Client: The target is a transposase from Campylobacter.

Target sequence: MVNLIKELEDIKVASEDEIFNLVCELIPQTKYILDNEKGMGKNLAIYLFPIFYYSKDKNYKEIISFLGLTPTIYESGTSVKKRTKIDKKGSNLVRKALFMSALSCVRFNPKFKDFYERLLSNGKPKKVALIAVCNKMIRHLKNKYFRYE

Starting binder sequence: DKEEIEETISELAARRTILKMLLKVDDIEGFHAFMVANGLISPDEKFDAKKTKKKIKKLIKKLEKQEKELKKKQ

Co-folded model of the target and the binder:
């Protein structure tokens, strides 16, 4: 029992570190991004940055739609689920990593903190404001670090 | 317990999906040149795309084996 729990944790940690090293080899700007964007960490990089590179010909709105983060889905009153190319469990993990990074960014990253606080002062519910931060993070990362010149 | 095993299997499967996306990265050399031109990495840094993709394929196989072994414990 205890050995199994430790074994599971060791598998997870080793897997995360191996994938991060591969992401850094294939997407060399990865470490530069994490050094310059407070609130963004290794877990965000391994799940999100490959999507940006794989979808480099798509604009940020298409990536937001692909990840199921479109605000219109929450406003229409009718829930329409759109299947992504990533399976359902993989898509959930990408959104989880992004949401957790957003929580850190609104505390430690002045750009996203100021944006988040403005939305709250305009009466937005906290969850709606955090989804908007996720959208702004995707736009920021795509435009600053994942465009071809 | 059983929930932790299921969560681990789900994480490994998601990580396999990310690794498969990395195998489809086509213009690594163009990205490397862009990064060097902007001073984000040193031009002296070596990068071997073939070796890296071989490492990715080996890791995918390792994760598949671990997933199968964990499913037997359910």
């Amino acid at each position: 029992m205890v050995n199994l729990i430790k074994e599971l944790e060791d598998i997870k940690v080793a897997s995360e570190d191996e994938i991060f090293n591969l992401v850094c080899e294939l997407i060399p700007q990865t470490k530069y991004i994490l050094d310059n964007e407070k609130g963004m960490g290794k877990n965000l990089a391994i799940y999100l940055f490959p999507i940006f590179y794989y979808s480099k010909d798509k604009n940020y709105k298409e990536i937001i739609s692909f990840l199921g983060l479109t605000p219109t889905i929450y406003e229409s009153g009718t829930s329409v689920k759109k299947r992504t190319k990533i399976d359902k469990k993989g898509s959930n993990l990408v959104r989880k990593a992004l949401f957790m990074s957003a929580l850190s960014c609104v505390r430690f990253n002045p750009k996203f903190k100021d944006f988040y606080e403005r939305l709250l002062s305009n009466g937005k519910p906290k969850k709606v404001a955090l989804i908007a931060v996720c959208n702004k993070m995707i736009r920021h990362l795509k435009n600053k670090y994942f465009r071809y010149e | 317990d059983k929930e932790e095993i299921e969560e681990t299997i789900s994480e490994l499967a998601a990580r396999r999906t990310i690794l498969k996306m990395l195998l489809k990265v086509d213009d690594i050399e163009g990205f490397h040149a862009f990064m060097v031109a902007n001073g984000l990495i040193s031009p002296d840094e070596k990068f071997d795309a073939k070796k890296t993709k071989k490492k990715i394929k080996k890791l995918i196989k390792k994760l598949e084996k671990q997933e199968k072994e964990l499913k037997k414990k359910q």

Consultant: All structures and binding effects discussed here are computed predictions, not measurements.

Client: With the starting binder as the template, what do Phe31Leu, Leu59Lys and Gln66Glu do?

Consultant: Together they are predicted to be harmful. In the template, binder Phe31 rests against target Gln29 and Tyr53, binder Leu59 against target Glu18, Ile19 and Leu22, and binder Gln66 grazes target Ile11. The variant cannot be placed reliably on the target, so no single mutation can be blamed.

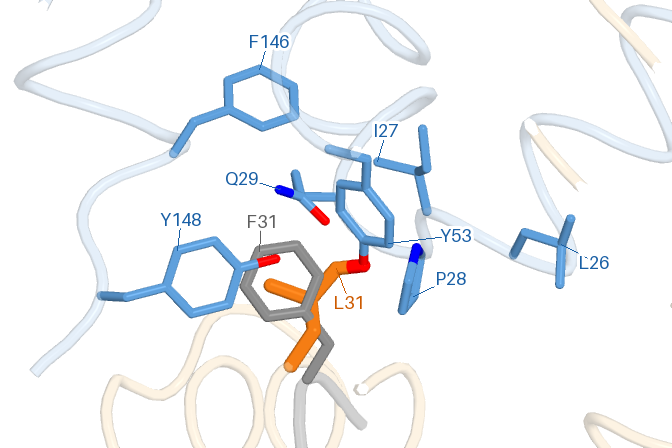
Phe31Leu near target Gln29 and Tyr53, with the old side chain gray, the new one orange and target residues blue. Each close-up shows one of several predicted models, with close polar atoms joined by dashes; the text counts only contacts that most of the models share.

Client: What about Thr8Asn with Lys62Ser?

Consultant: This pair is also predicted to be harmful. Binder Thr8 touches target Leu8 and Lys12, while binder Lys62 forms a salt bridge with target Glu18. Serine cannot keep that charge pair, which may matter, but the variant's binding mode is uncertain.

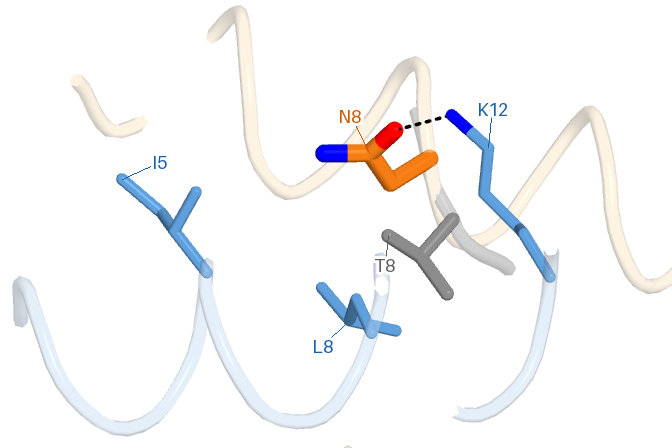
Thr8Asn near target Ile5, Leu8 and Lys12.

Client: And Lys55Ile with Leu63Trp?

Consultant: The predicted effect is harmful. Binder Lys55 lies against target Leu22 and pairs with Glu25, whereas binder Leu63 only brushes target Ser15. Lost charge or added bulk could be responsible, though there is no dependable model of the new contacts.

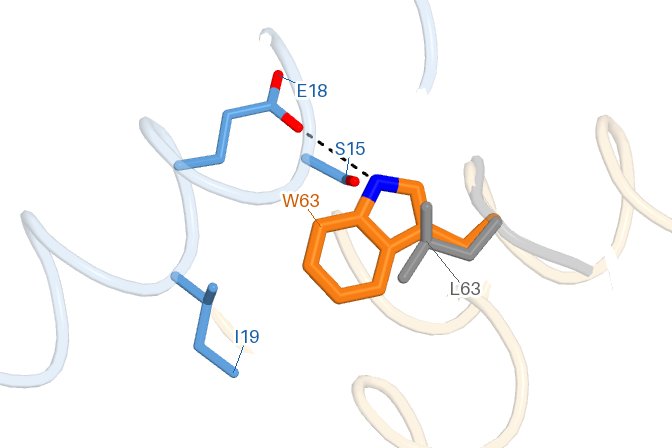
Leu63Trp near target Ser15, Glu18 and Ile19.

Client: How does Ile56Met fare alone?

Consultant: It is predicted to be harmful. Ile56, on binder helix 3, sits against target Leu22. Its branched shape may fit better than flexible methionine, whose position is left unresolved.

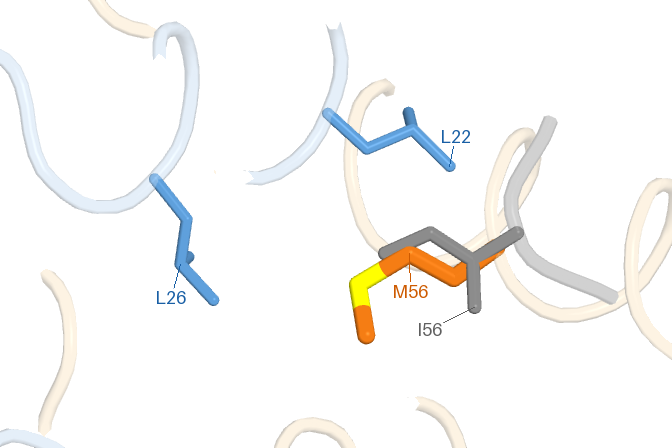
Ile56Met beside target Leu22 and Leu26.

Client: What does Leu22Met do in the binder's first helix?

Consultant: This mutation is predicted to be helpful, and it enters the template. Methionine keeps leucine's contacts with target Leu26 and Pro50 and also reaches Val23, so the longer chain probably fills this hydrophobic patch better. Nearby, binder Ile18 trades target Tyr47 for Ile51.

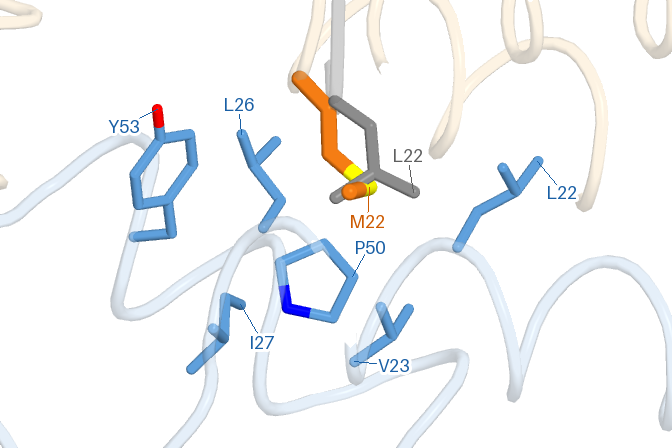
Binder Leu22Met among target Val23, Leu26 and Pro50.

Client: What happens with Arg15Met and Met21Leu?

Consultant: They are predicted to be helpful together, and both carry forward. Binder Met15 gives up arginine's hydrogen bonds to target Ser15, Tyr47 and the Lys12 backbone, but still lies along Ser15, Glu16 and Ile19. Binder Leu21 keeps target Tyr54 and Ile86 while losing Ile51, and binder Glu11 gains a salt bridge with target Lys12. Nonpolar contact seems sufficient at position 15, although neither mutation can be credited alone.

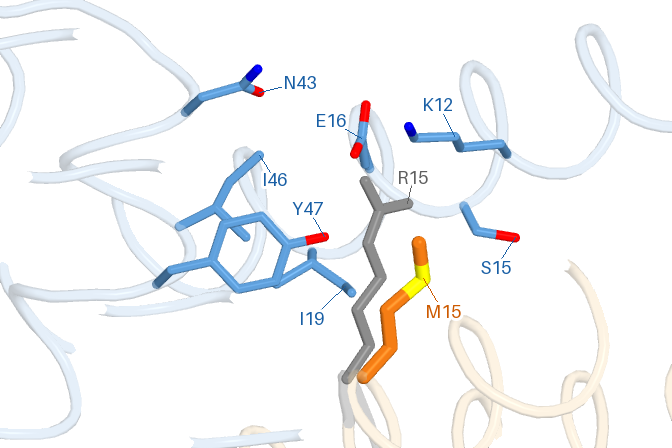
Arg15Met near target Lys12, Ser15, Glu16, Ile19 and Tyr47.

Client: How about Glu4Lys with Phe34Leu?

Consultant: The pair is predicted to be harmless but no improvement, so the template stays. Binder position 4 goes from touching target Ile5 to skimming Leu8. Binder position 34 exchanges target Lys144, Tyr145 and Arg147 for Tyr148. Both sites may be tolerant, or the effects may cancel.

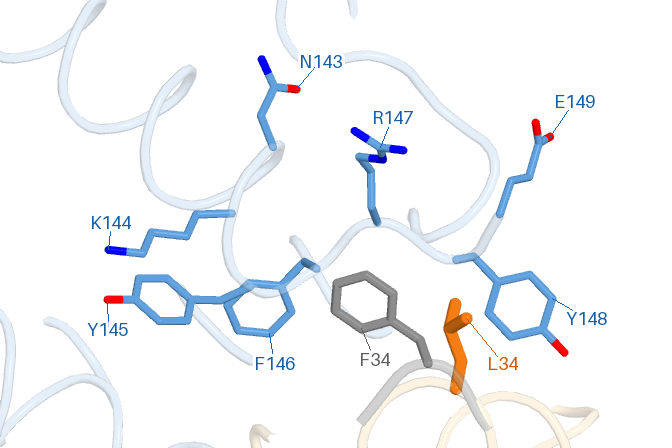
Phe34Leu beside target Lys144, Tyr145, Arg147 and Tyr148.

Client: And Leu12Pro with Phe31Trp?

Consultant: That variant is predicted to be very harmful. In the template, binder Leu12 meets target Ile11, and binder Phe31 nestles among target Tyr53, Lys56 and Phe146 through Tyr148. Proline probably disrupts helix 1, and tryptophan may be too large, but no trustworthy bound structure is available to show either.

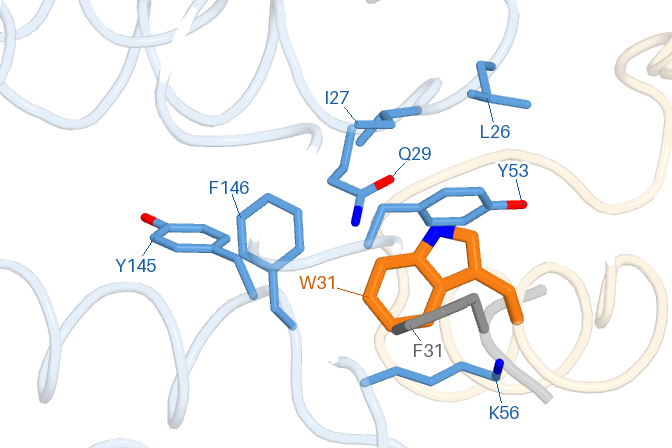
Phe31Trp near target Tyr53, Lys56 and Phe146.

Client: What is the effect of Met35Leu?

Consultant: It is predicted to be harmful. Either side chain on binder helix 2 touches target Pro28 and Gln29, so the contacts do not explain the difference.

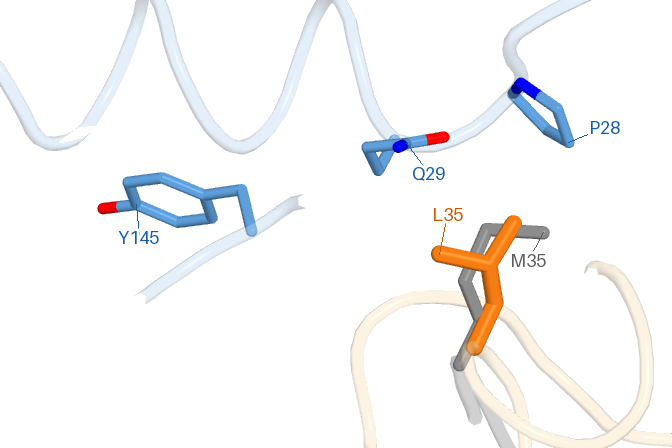
Met35Leu beside target Pro28, Gln29 and Tyr145.

Client: What about Phe31Met, Leu59Lys and Lys73Arg together?

Consultant: This combination is predicted to be helpful and becomes the template. Binder Met31 retains target Tyr53, Lys56 and Tyr148, and binder Phe34 and Met35 now reach that same Tyr148. Binder Lys59 stays against target Leu22 while adding a hydrogen bond to Ser15 and a salt bridge with Glu18, which suits a greasy stem with a charged tip. Binder Arg73 preserves the salt bridge with target Glu7. Leu59Lys also appears in the harmful first variant, so the surrounding sequence seems to matter, and the credit cannot be divided.

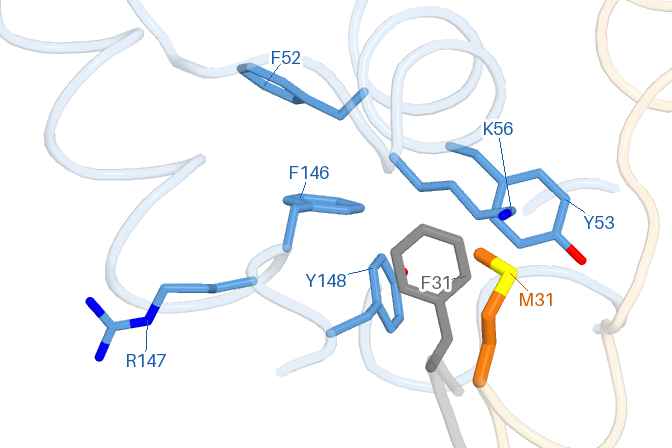
Phe31Met among target Tyr53, Lys56 and Tyr148.

Client: How do Met15Trp and Phe34Tyr compare with that template?

Consultant: They are predicted to be harmless, with no clear gain, and are not kept. Binder Trp15 hydrogen bonds to target Tyr47, and binder Tyr34 to the backbone of target Glu149. However, binder Glu11 and Ala14 lose their packing against target Lys12 and Leu93, respectively, which may offset the new bonds.

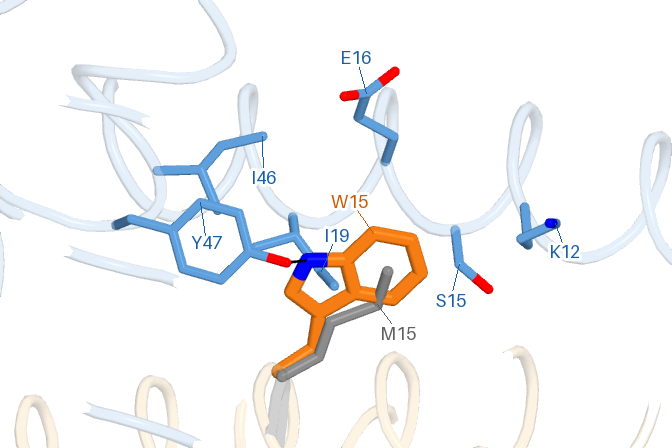
Met15Trp near target Lys12, Ile19 and Tyr47.

Client: And Ile28Phe, Phe34Tyr and Lys59Asn?

Consultant: These are predicted to be very harmful. Binder Phe28 touches target Leu26 and Tyr53 as isoleucine does, and binder Tyr34 bonds to the backbone of target Arg147. Binder Asn59 loses target Ser15 and replaces the Glu18 salt bridge with a hydrogen bond. The lost charge or crowding at position 28 could be the cause.

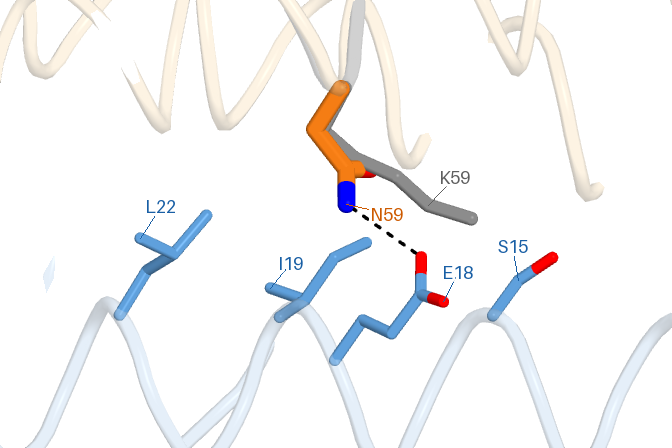
Lys59Asn near target Ser15, Glu18 and Leu22.

Client: What does Ser10Asp do with Met15Trp?

Consultant: The predicted result is very harmful, even though binder Asp10 gains a salt bridge with target Lys89 and binder Trp15 again bonds to target Tyr47. Binder Glu11 and Ala14 lose the same packing as before, and binder Leu40 leaves target Tyr145. Asp10 may be at fault, or Tyr34 may mask a cost of tryptophan in the earlier pairing. The contacts do not readily explain so large a drop.

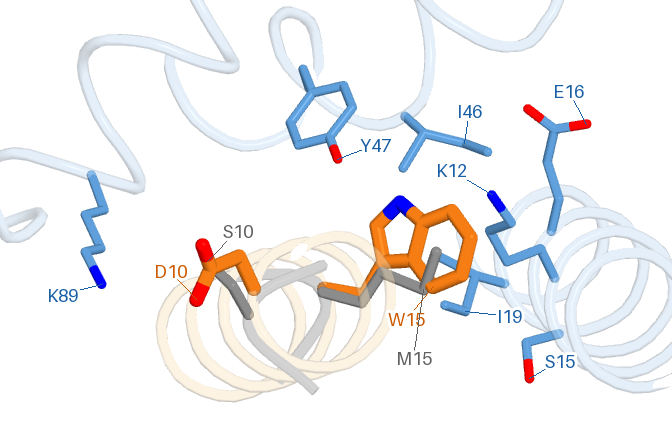
Met15Trp and Ser10Asp with target Lys12, Tyr47 and Lys89.

Client: What about Ile28Val with Phe34Tyr?

Consultant: The pair is predicted to be helpful, and both join the template. Binder Val28 makes only faint contact with target Leu26 and Tyr53. Binder Tyr34 keeps its ring against target Arg147 through Glu149 and adds a hydrogen bond to the Glu149 backbone, while binder Met35 gains target Phe146. A smaller residue at 28 may let helix 2 settle, though no variant isolates either mutation.

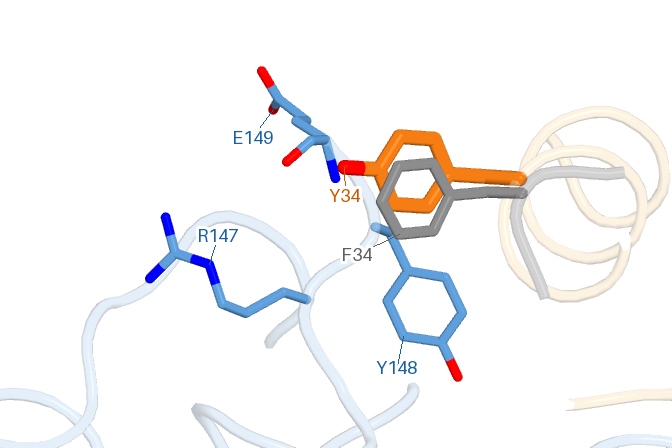
Phe34Tyr beside target Arg147, Tyr148 and Glu149.

Client: How does Ile18Asn fare?

Consultant: It is predicted to be harmful. Binder Ile18 covers target Tyr47 and Pro50, whereas asparagine offers just a hydrogen bond to the Tyr47 backbone. That bond apparently does not repay the lost hydrophobic contact.

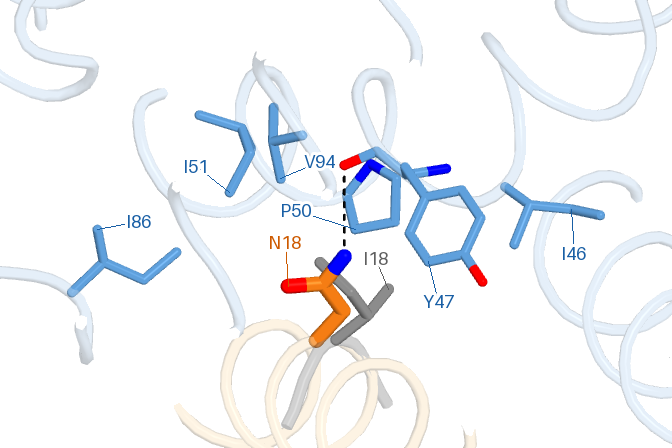
Ile18Asn near target Tyr47, Pro50 and Ile51.

Client: And Val25Ala with Lys62Phe?

Consultant: Together they are predicted to be very harmful. Ala25, in a binder loop, keeps target Tyr53 but loses Tyr54. Binder Phe62 forfeits the salt bridge with target Glu18 and finds no stable partner, and binder Tyr34 separates from target Glu149. Any of these losses could contribute.

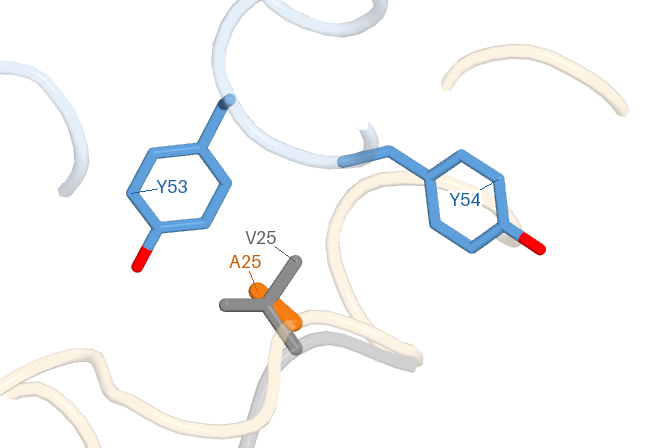
Val25Ala beside target Tyr53 and Tyr54.

Client: Which design comes out best overall?

Consultant: The template carrying Arg15Met, Met21Leu, Leu22Met, Ile28Val, Phe31Met, Phe34Tyr, Leu59Lys and Lys73Arg. It is predicted to be far better than the start, with a confidently modelled interface.

Final sequence: DKEEIEETISELAAMRTILKLMLKVDDVEGMHAYMVANGLISPDEKFDAKKTKKKIKKKIKKLEKQEKELKKRQ

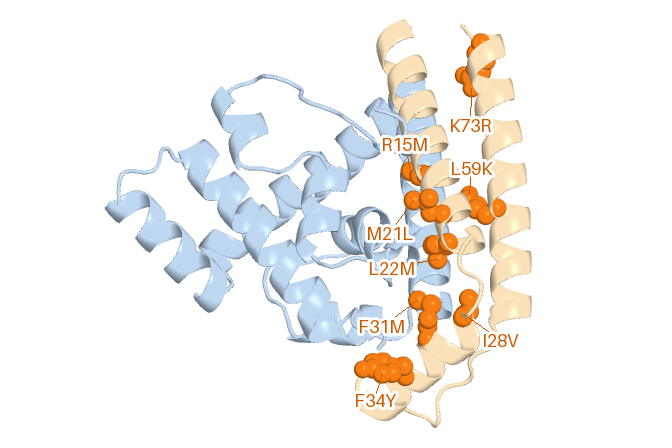
The final complex, with the target pale blue, the binder pale orange and side chains that differ from the start as orange spheres.

Client: So what does this target want from a binder?

Consultant: The predictions favor a hydrophobic face on helix 1. Binder Ile18 against target Tyr47 and Pro50, and binder Met22 against target Val23, Leu26 and Pro50, both have support from single mutations, as do binder Met35 and Ile56 on the other helices.

Combined mutations give less certain guidance. They favor binder Met15 against target Ile19, and binder Leu21 and Val25 around target Tyr54. On helix 2, they favor a small Val28, with Met31 and Tyr34 meeting the target's C-terminal tail. On helix 3, positive side chains at binder positions 55, 59, 62 and 73 complement target Glu25, Glu18 and Glu7, and every variant that removes one of those charges is predicted to be harmful.

The predictions also argue against asparagine at binder position 18 and, more tentatively, against proline in helix 1, aspartate at 10 and extra bulk at 28 or 31. They favor keeping the hydrophobic packing intact over trading it for a new hydrogen bond or salt bridge.